The starting design is a 93-residue minibinder that lays a sheet of strands against the helices of its target, a lipoprotein or one domain of it.

Target sequence: MKGKILLLLLLMAGCVNATPPSKLNTCAAWMETYQQFHPDDKDTSILLSDFEGELKRLDLFSVDQIENALDLPMMLTAADNSPQTKKDLMYCRGIAQDFVGVSK

Starting binder: GTVRVRFLIYDPDDPDDPDRIDAEIDLDTLAATVIRSNLDEPEPVAAIRLDDGLAIAVRGRNKRGRVRTLAVRLSPAAIAAGSVTVEFRDRSQ

Predicted complex (target, then binder):
């Protein structure tokens, strides 16, 4: 009886995650690289904090997972200032809306 | 043609023994390889072409076991010189 109750609670906790952790790690990794190449863009430091904060809230924060979330050629797209770079930034900003707004 | 990049990462607690990663980039294919490193495991390295130069990144585990990605833009002048050293200082201690 007690073991089945504990297993049920673990399953319910797993069902509440709205944003997949892989998307959180991927966006955090990409934005760390973006900041290195665009240090004057202060809005992205806030955005990176939002992703790291959500990972911490979920007890999933891991620097190793963030640093390994993308291969290097994909991370280097953040070094450019192309339309694709801006699309990728907007994609991660859109994902942040899903969990920043929920915290209200 | 190639360009060689030496990454030096200084630890303020051990400034005389920086982490060192030497990478070589083929300017025709952008193939990038680590040719020498004093870190514990093989580091991936990658390069992409920019409008004005190259962007290069290396990922490595430092002497304290933390994974770190370092990235730099190389100017056309640095590429033409054939080699460049880039220095980083660890600010988070």
């Amino acid at each position: 009886m007690k073991g089945k109750i504990l297993l049920l609670l673990l399953l319910m906790a797993g069902c509440v995650n709205a944003t997949p952790p892989s998307k959180l790690n991927t966006c955090a990794a990409w934005m760390e690289t973006y900041q290195q190449f665009h240090p004057d863009d202060k809005d992205t430091s806030i955005l990176l904090s939002d992703f790291e904060g959500e990972l911490k809230r979920l007890d999933l924060f891991s620097v190793d997972q963030i640093e390994n979330a993308l291969d290097l050629p994909m991370m280097l797209t953040a070094a450019d200032n192309s339309p694709q770079t801006k699309k990728d930034l907007m994609y991660c900003r859109g994902i942040a809306q899903d969990f920043v707004g929920v915290s209200k | 043609g190639t360009v060689r990049v030496r990454f030096l990462i200084y630890d303020p607690d051990d400034p005389d023994d920086p982490d060192r990663i030497d990478a070589e980039i083929d300017l025709d294919t952008l193939a990038a390889t680590v040719i020498r490193s004093n870190l514990d495991e093989p580091e991936p390295v990658a390069a992409i072409r920019l409008d004005d130069g190259l962007a290069i990144a290396v990922r490595g585990r430092n002497k304290r076991g933390r994974v770190r990605t370092l990235a730099v833009r190389l100017s056309p002048a640095a590429i033409a010189a054939g080699s460049v050293t880039v220095e980083f200082r660890d600010r988070s201690q």

Binder residues Ala46, Ile48, Ala55 and Ala57 cover a hydrophobic patch that includes target Phe37, Leu72 and Leu76. On the adjacent strand, binder Thr69 and Ala71 make backbone hydrogen bonds to target Gln36, and Thr69 also bonds to target Glu67. All structures and binding outcomes here are computed, and none comes from an experiment. Each step makes replacements in the parent, the best binder so far.

Step 1. Binder Leu50 rests against target Asp80, and binder Ala55, on the next strand, against target Phe37. What do L50S and A55P do?

Result: Predicted affinity decreases, and the parent stays. No reliable pose emerges, but serine may give up useful packing, while proline lacks the backbone NH that helps strands pair.

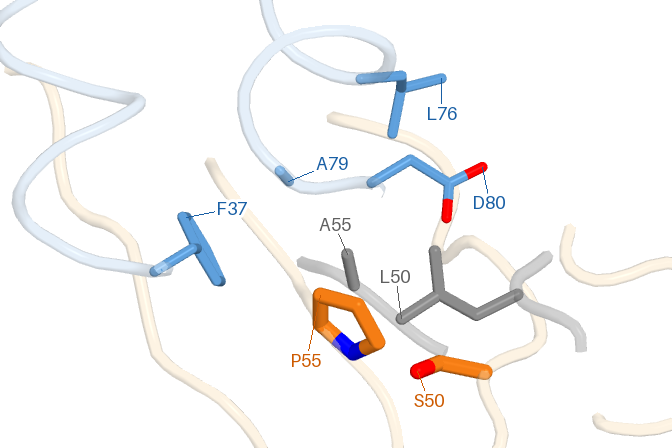
L50S and A55P near target Phe37, Leu76 and Asp80, with old side chains gray, new ones orange and target residues blue. Only one of the repeated predictions is pictured each time, with dashes for its possible hydrogen bonds; the discussion ignores those that don't recur across predictions.

Step 2. What if the same binder residues, touching target Asp80 and Phe37, undergo L50S and A55R?

Result: Predicted binding is greatly reduced, and the pair is dropped. The pose is again uncertain. Since both steps share L50S, bulky, charged arginine seems to suit this hydrophobic spot even less than proline.

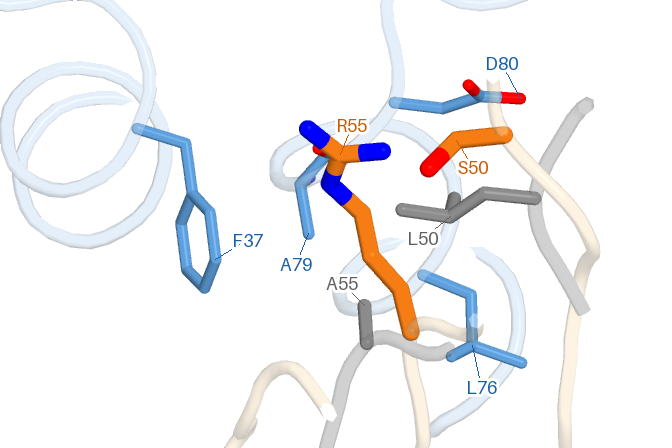
L50S and A55R beside target Phe37, Leu76, Ala79 and Asp80.

Step 3. Binder loop residue Asp11 has no lasting target contact, while Ala55 meets target Phe37. How do D11E and A55G fare?

Result: Predicted binding is about unchanged, so neither is kept. Glu11 also lacks a partner, and Gly55 only grazes target Phe37 and Leu76, suggesting that the alanine methyl contributes little.

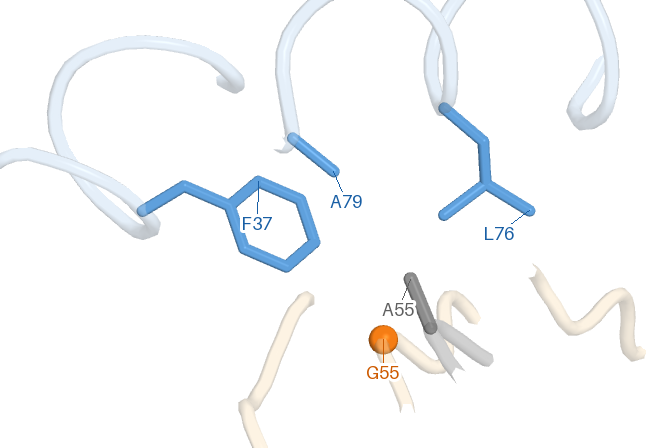
A55G with target Phe37, Leu76 and Ala79.

Step 4. Binder strand residue Ile48 lies against target Leu76. What follows from I48V?

Result: Predicted affinity holds level, and Ile48 stays. Valine is one carbon smaller but still reaches target Leu76, which probably suffices.

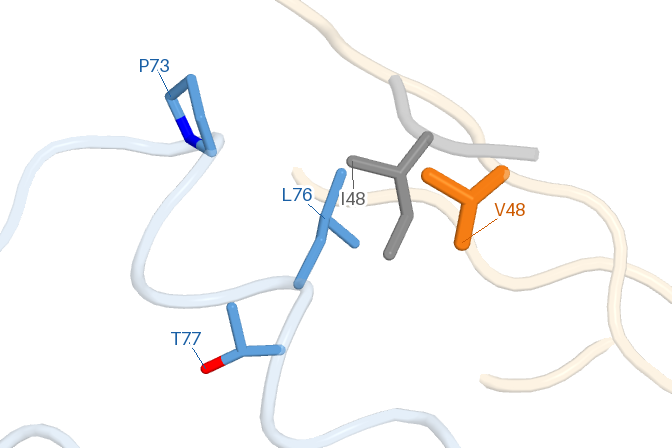
I48V near target Pro73, Leu76 and Thr77.

Step 5. Binder loop residue Val45 brushes target Leu72, and strand residue Phe88 has no consistent target partner. What is the effect of V45P with F88R?

Result: Predicted affinity increases greatly, and this becomes the parent. Pro45 still only brushes the target, whereas Arg88 forms salt bridges with target Glu32 and Glu67. Elsewhere, binder Arg73 gains a hydrogen bond to target His38, and binder Thr69 loses its bond to target Gln36. Charge pairing is the likeliest explanation, although neither replacement is tested alone.

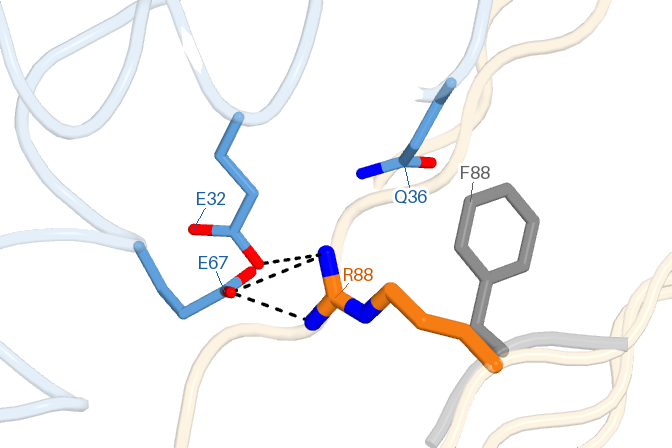
F88R with target Glu32, Gln36 and Glu67, the old binder overlaid on the new pose.

Step 6. Binder loop residue Glu43 skims target Leu72, and binder strand residue Val58 skims target Leu72 and Met75. How does the design respond to E43D and V58A?

Result: There is no real change in predicted binding, and the parent stands. The shorter side chains keep the same faint contacts, so both positions appear peripheral.

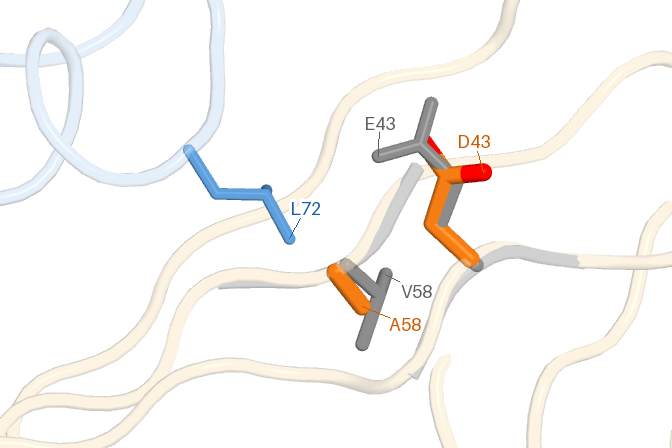
E43D and V58A around target Leu72.

Step 7. Binder strand residue Leu70 lightly touches target Gln36 and Met75, while binder loop residue Arg91 forms a salt bridge with target Glu52. What comes of L70V and R91M?

Result: Predicted affinity decreases sharply, and both are discarded. Val70 grazes only target Gln36, Met91 finds no stable partner, and binder Arg73 loses target His38. The missing salt bridge may matter, but its effect cannot be separated from that of the valine.

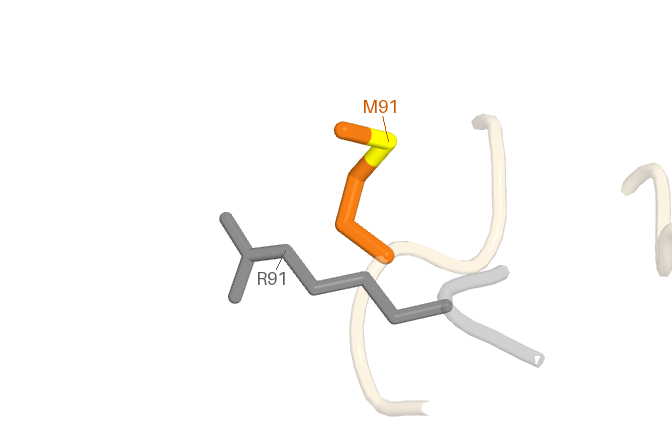
R91M, with the old binder overlaid on the new pose and no target residue near enough to draw.

Step 8. Binder Ala71 touches target Phe37 and bonds through its backbone to target Gln36. What does A71I do?

Result: Predicted binding is essentially unchanged, and alanine stays. Isoleucine keeps the bond and packs against target Thr33, Phe37, Met75 and Leu76. Losses elsewhere, including binder Ala57 against target Met75, may offset the added packing.

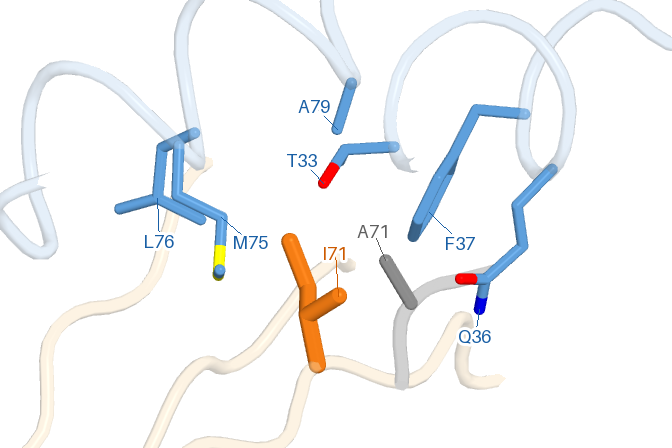
A71I among target Thr33, Gln36, Phe37, Met75 and Leu76.

Step 9. Binder strand residue Arg73 lies on target Phe37 and His38, hydrogen bonding to the latter, and binder Arg91 pairs with target Glu52. How do R73H and R91P compare?

Result: Predicted binding is reduced, leaving the parent in place. His73 retains only target Phe37, Pro91 disengages, and binder Arg88 loses its bridge to target Glu32. These polar losses plausibly outweigh a new bridge from binder Arg61 to target Asp64.

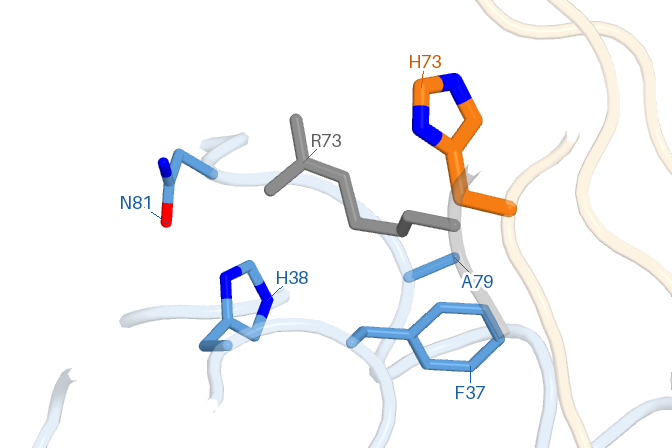
R73H near target Phe37, His38, Ala79 and Asn81.

Step 10. Binder Arg73 contacts target Phe37 and His38, and binder Arg88 bridges target Glu32 and Glu67. What happens with R73A and R88N?

Result: Predicted affinity decreases, so neither carries forward. Ala73 still touches target Phe37, but Asn88 has no lasting contact, and binder Arg91 parts from target Glu52. Weaker pairing with the target's acidic residues is a likely cause.

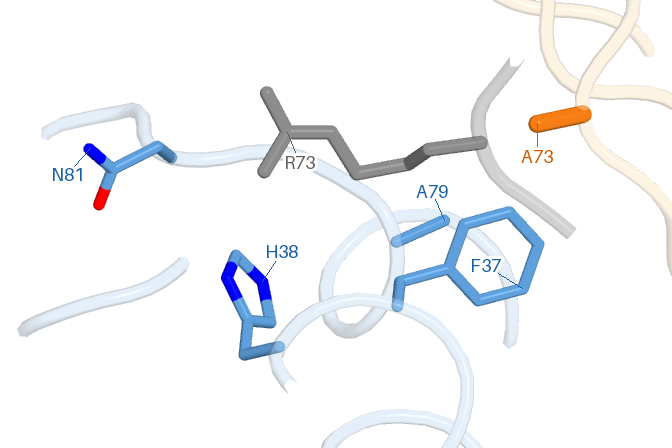
R73A beside target Phe37, His38, Ala79 and Asn81.

Step 11. Binder Leu70 grazes target Gln36 and Met75, while binder Arg73 engages target Phe37 and His38. Where do L70A and R73L lead?

Result: Predicted binding is improved, and both join the parent. Ala70 keeps the same light contacts, Leu73 rests on target Phe37, and binder Ala71 and Arg88 gain packing against target Gln36. Leucine may suit the aromatic ring well, though either replacement could be responsible. The bond to target His38 appears dispensable.

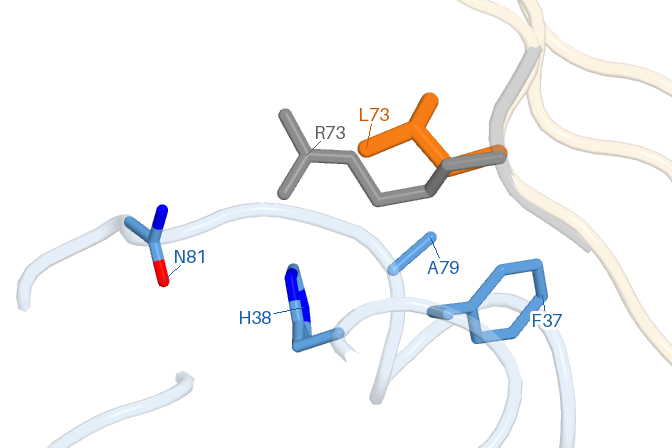
R73L with target Phe37, His38, Ala79 and Asn81.

Step 12. Binder loop residue Asp52 has no regular target partner, while Ala71 sits against target Gln36 and Phe37, its backbone bonded to Gln36. What do D52E and A71Y bring?

Result: A large decrease in predicted affinity rules out the pair. Binder Glu52 stays unengaged. Tyr71 keeps the packing but loses the backbone bond, and binder Arg88 loses its bridge to target Glu67. The large ring probably wedges the strand away.

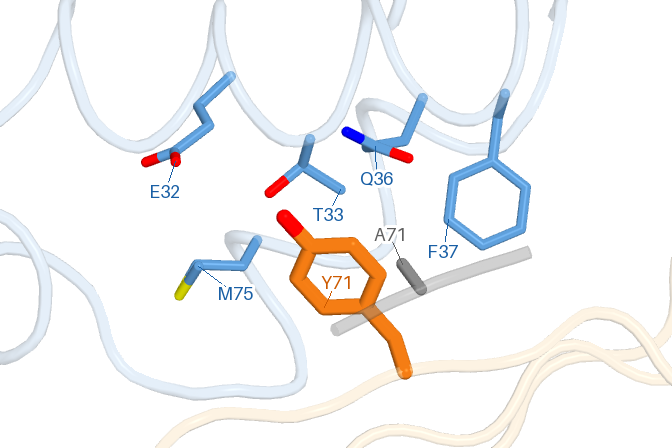
A71Y among target Glu32, Thr33, Gln36, Phe37 and Met75.

Step 13. Binder Ala70 skims target Gln36 and Met75, and its neighbor Ala71 holds target Gln36 and Phe37. What about A70S with A71Y?

Result: Predicted binding is again strongly reduced, and the parent is retained. Ser70 has no persistent contact. Tyr71 adds target Thr33 but lacks the backbone bond, while binder Ala57 and Thr69 leave target Met75. Tyrosine, common to both steps, is the likelier cause.

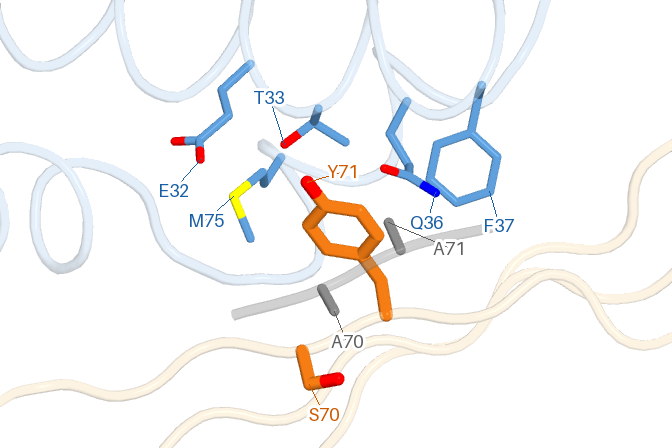
A70S and A71Y near target Thr33, Gln36, Phe37 and Met75.

Step 14. Binder Arg91 makes a salt bridge to target Glu52. How does R91H alone fare?

Result: Predicted affinity is about the same, and arginine stays. His91 hydrogen bonds to target Glu32, Glu52 and Glu67 and packs against target Glu32, Val63 and Ile66, which may compensate for the bridge.

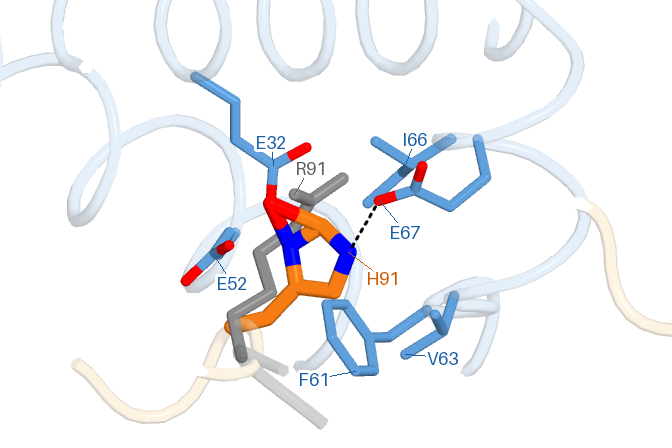
R91H with target Glu32, Glu52, Val63, Ile66 and Glu67.

Step 15. Binder loop residue Asp90 makes no sustained contact with the target. What is the effect of D90L?

Result: Predicted affinity increases, and Leu90 enters the parent. It packs against target Val63 and Glu67, while binder Arg66 gains a salt bridge to target Asp64. This lone replacement earns the credit, probably by adding nonpolar contact and removing a negative charge near an acidic surface.

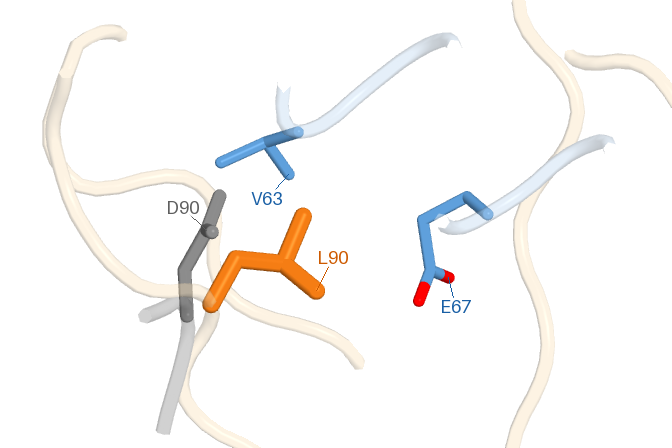
D90L beside target Val63 and Glu67.

Step 16. Binder strand residue Arg59 bonds to target Asn68 and the backbone of target Leu70, and lies on target Leu72. Binder Thr69 bonds to target Glu67 through backbone and side chain, and touches target Met75. What follows from R59M and T69Y?

Result: Predicted binding is reduced, and the pair is set aside. Met59 packs against target Asp71 and Leu72. Tyr69 lies on target Glu67 and Met75 and bonds to the backbone of target Ala29. These contacts apparently fail to make up for the original hydrogen bonds.

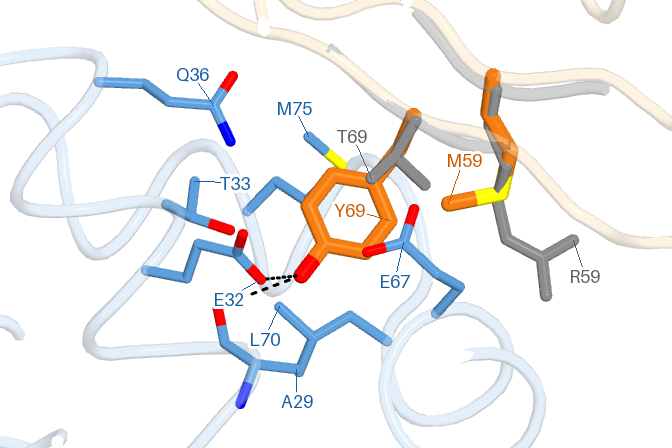
R59M and T69Y near target Ala29, Glu67, Leu70 and Met75.

Step 17. On one binder strand, Val67 meets target Glu67 and Asn68, and Val72 brushes target Gln36 and Phe37. What do V67N and V72I do?

Result: Predicted binding stays level, and neither is adopted. Binder Ile72 remains marginal. Binder Asn67 gains a hydrogen bond to target Asn68 as binder Arg59 loses its own, perhaps an even trade.

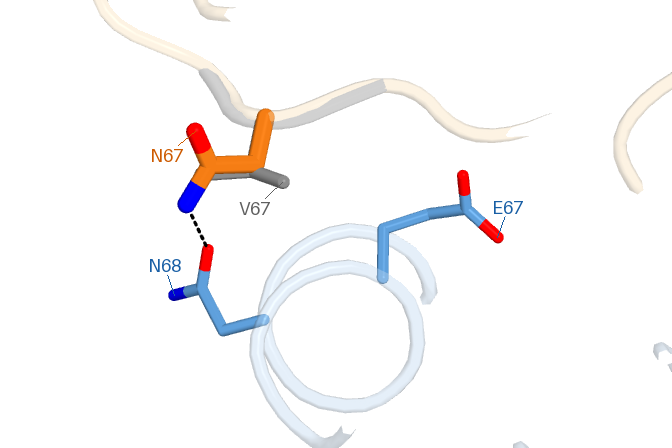
V67N with target Glu67 and Asn68.

Step 18. Binder strand residue Arg66 lies against target Asp64 and forms a salt bridge with it. How does R66L compare?

Result: Predicted affinity is effectively unchanged, so the parent stands. Leucine keeps the packing without the charge, suggesting that this bridge adds little.

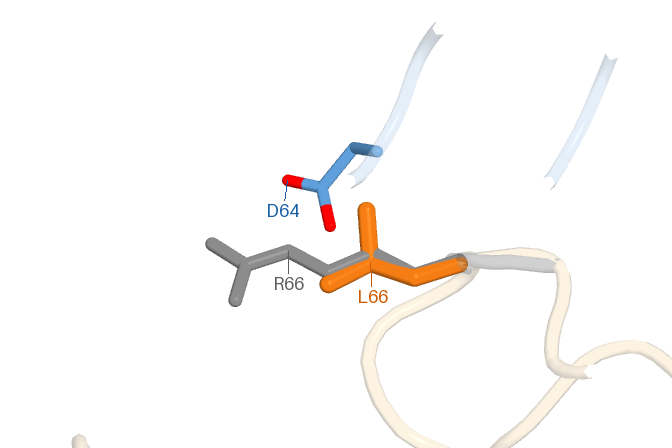
R66L beside target Asp64.

Step 19. Binder Ala71 engages target Gln36 and Phe37, and binder Leu90 covers target Val63 and Glu67. What happens with A71Y and L90N?

Result: Predicted affinity decreases steeply, and both are rejected. Tyr71 bonds to target Thr33 and packs broadly, yet again loses the backbone bond to target Gln36. Asn90 has no settled contact. Crowding at one site and lost packing at the other may both contribute.

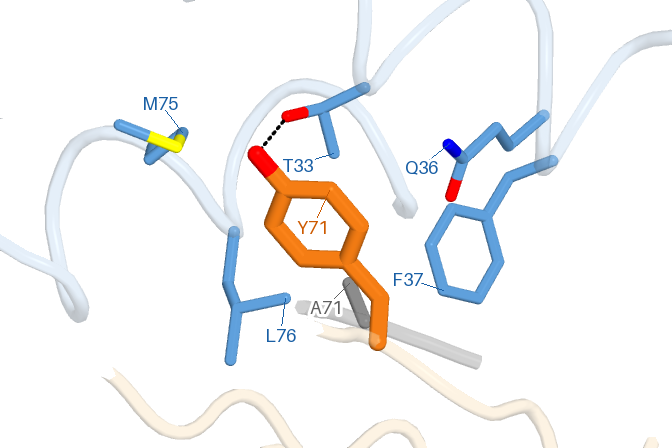
A71Y among target Thr33, Gln36, Phe37, Met75 and Leu76.

The best design overall comes from step 15 and carries V45P, L70A, R73L, F88R and D90L. Its predicted binding is greatly improved over the start, and its interface is modelled with confidence.

Final binder: GTVRVRFLIYDPDDPDDPDRIDAEIDLDTLAATVIRSNLDEPEPPAAIRLDDGLAIAVRGRNKRGRVRTAAVLLSPAAIAAGSVTVERRLRSQ

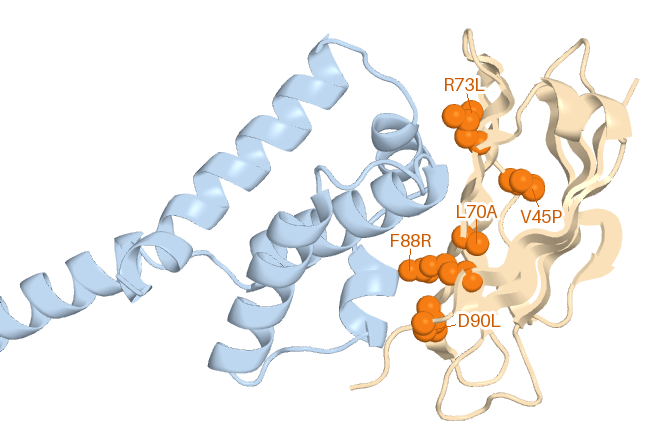
The final complex, with the target pale blue, the binder pale orange and side chains that differ from the start as orange spheres.

Against this target, the predictions favor a nonpolar sheet face: binder Ala46, Ala55, Ala57, Leu73 and isoleucine or valine at 48 over target Phe37, Leu72, Met75 and Leu76, with binder Leu50 alongside. They also favor the hydrogen bonds of binder Arg59 and Thr69, and alanine or isoleucine at 71, which preserve the backbone bond to target Gln36. Toward the acidic patch of target Glu32, Glu52 and Glu67, the preferred binder has arginine at 88, leucine at 90, and arginine or histidine at 91.

The predictions argue against tyrosine at binder position 71, proline or arginine at 55 together with serine at 50, and giving up the polar contacts at 59, 69, 88 and 91. All of these warnings come from paired replacements, so the share of each residue remains uncertain.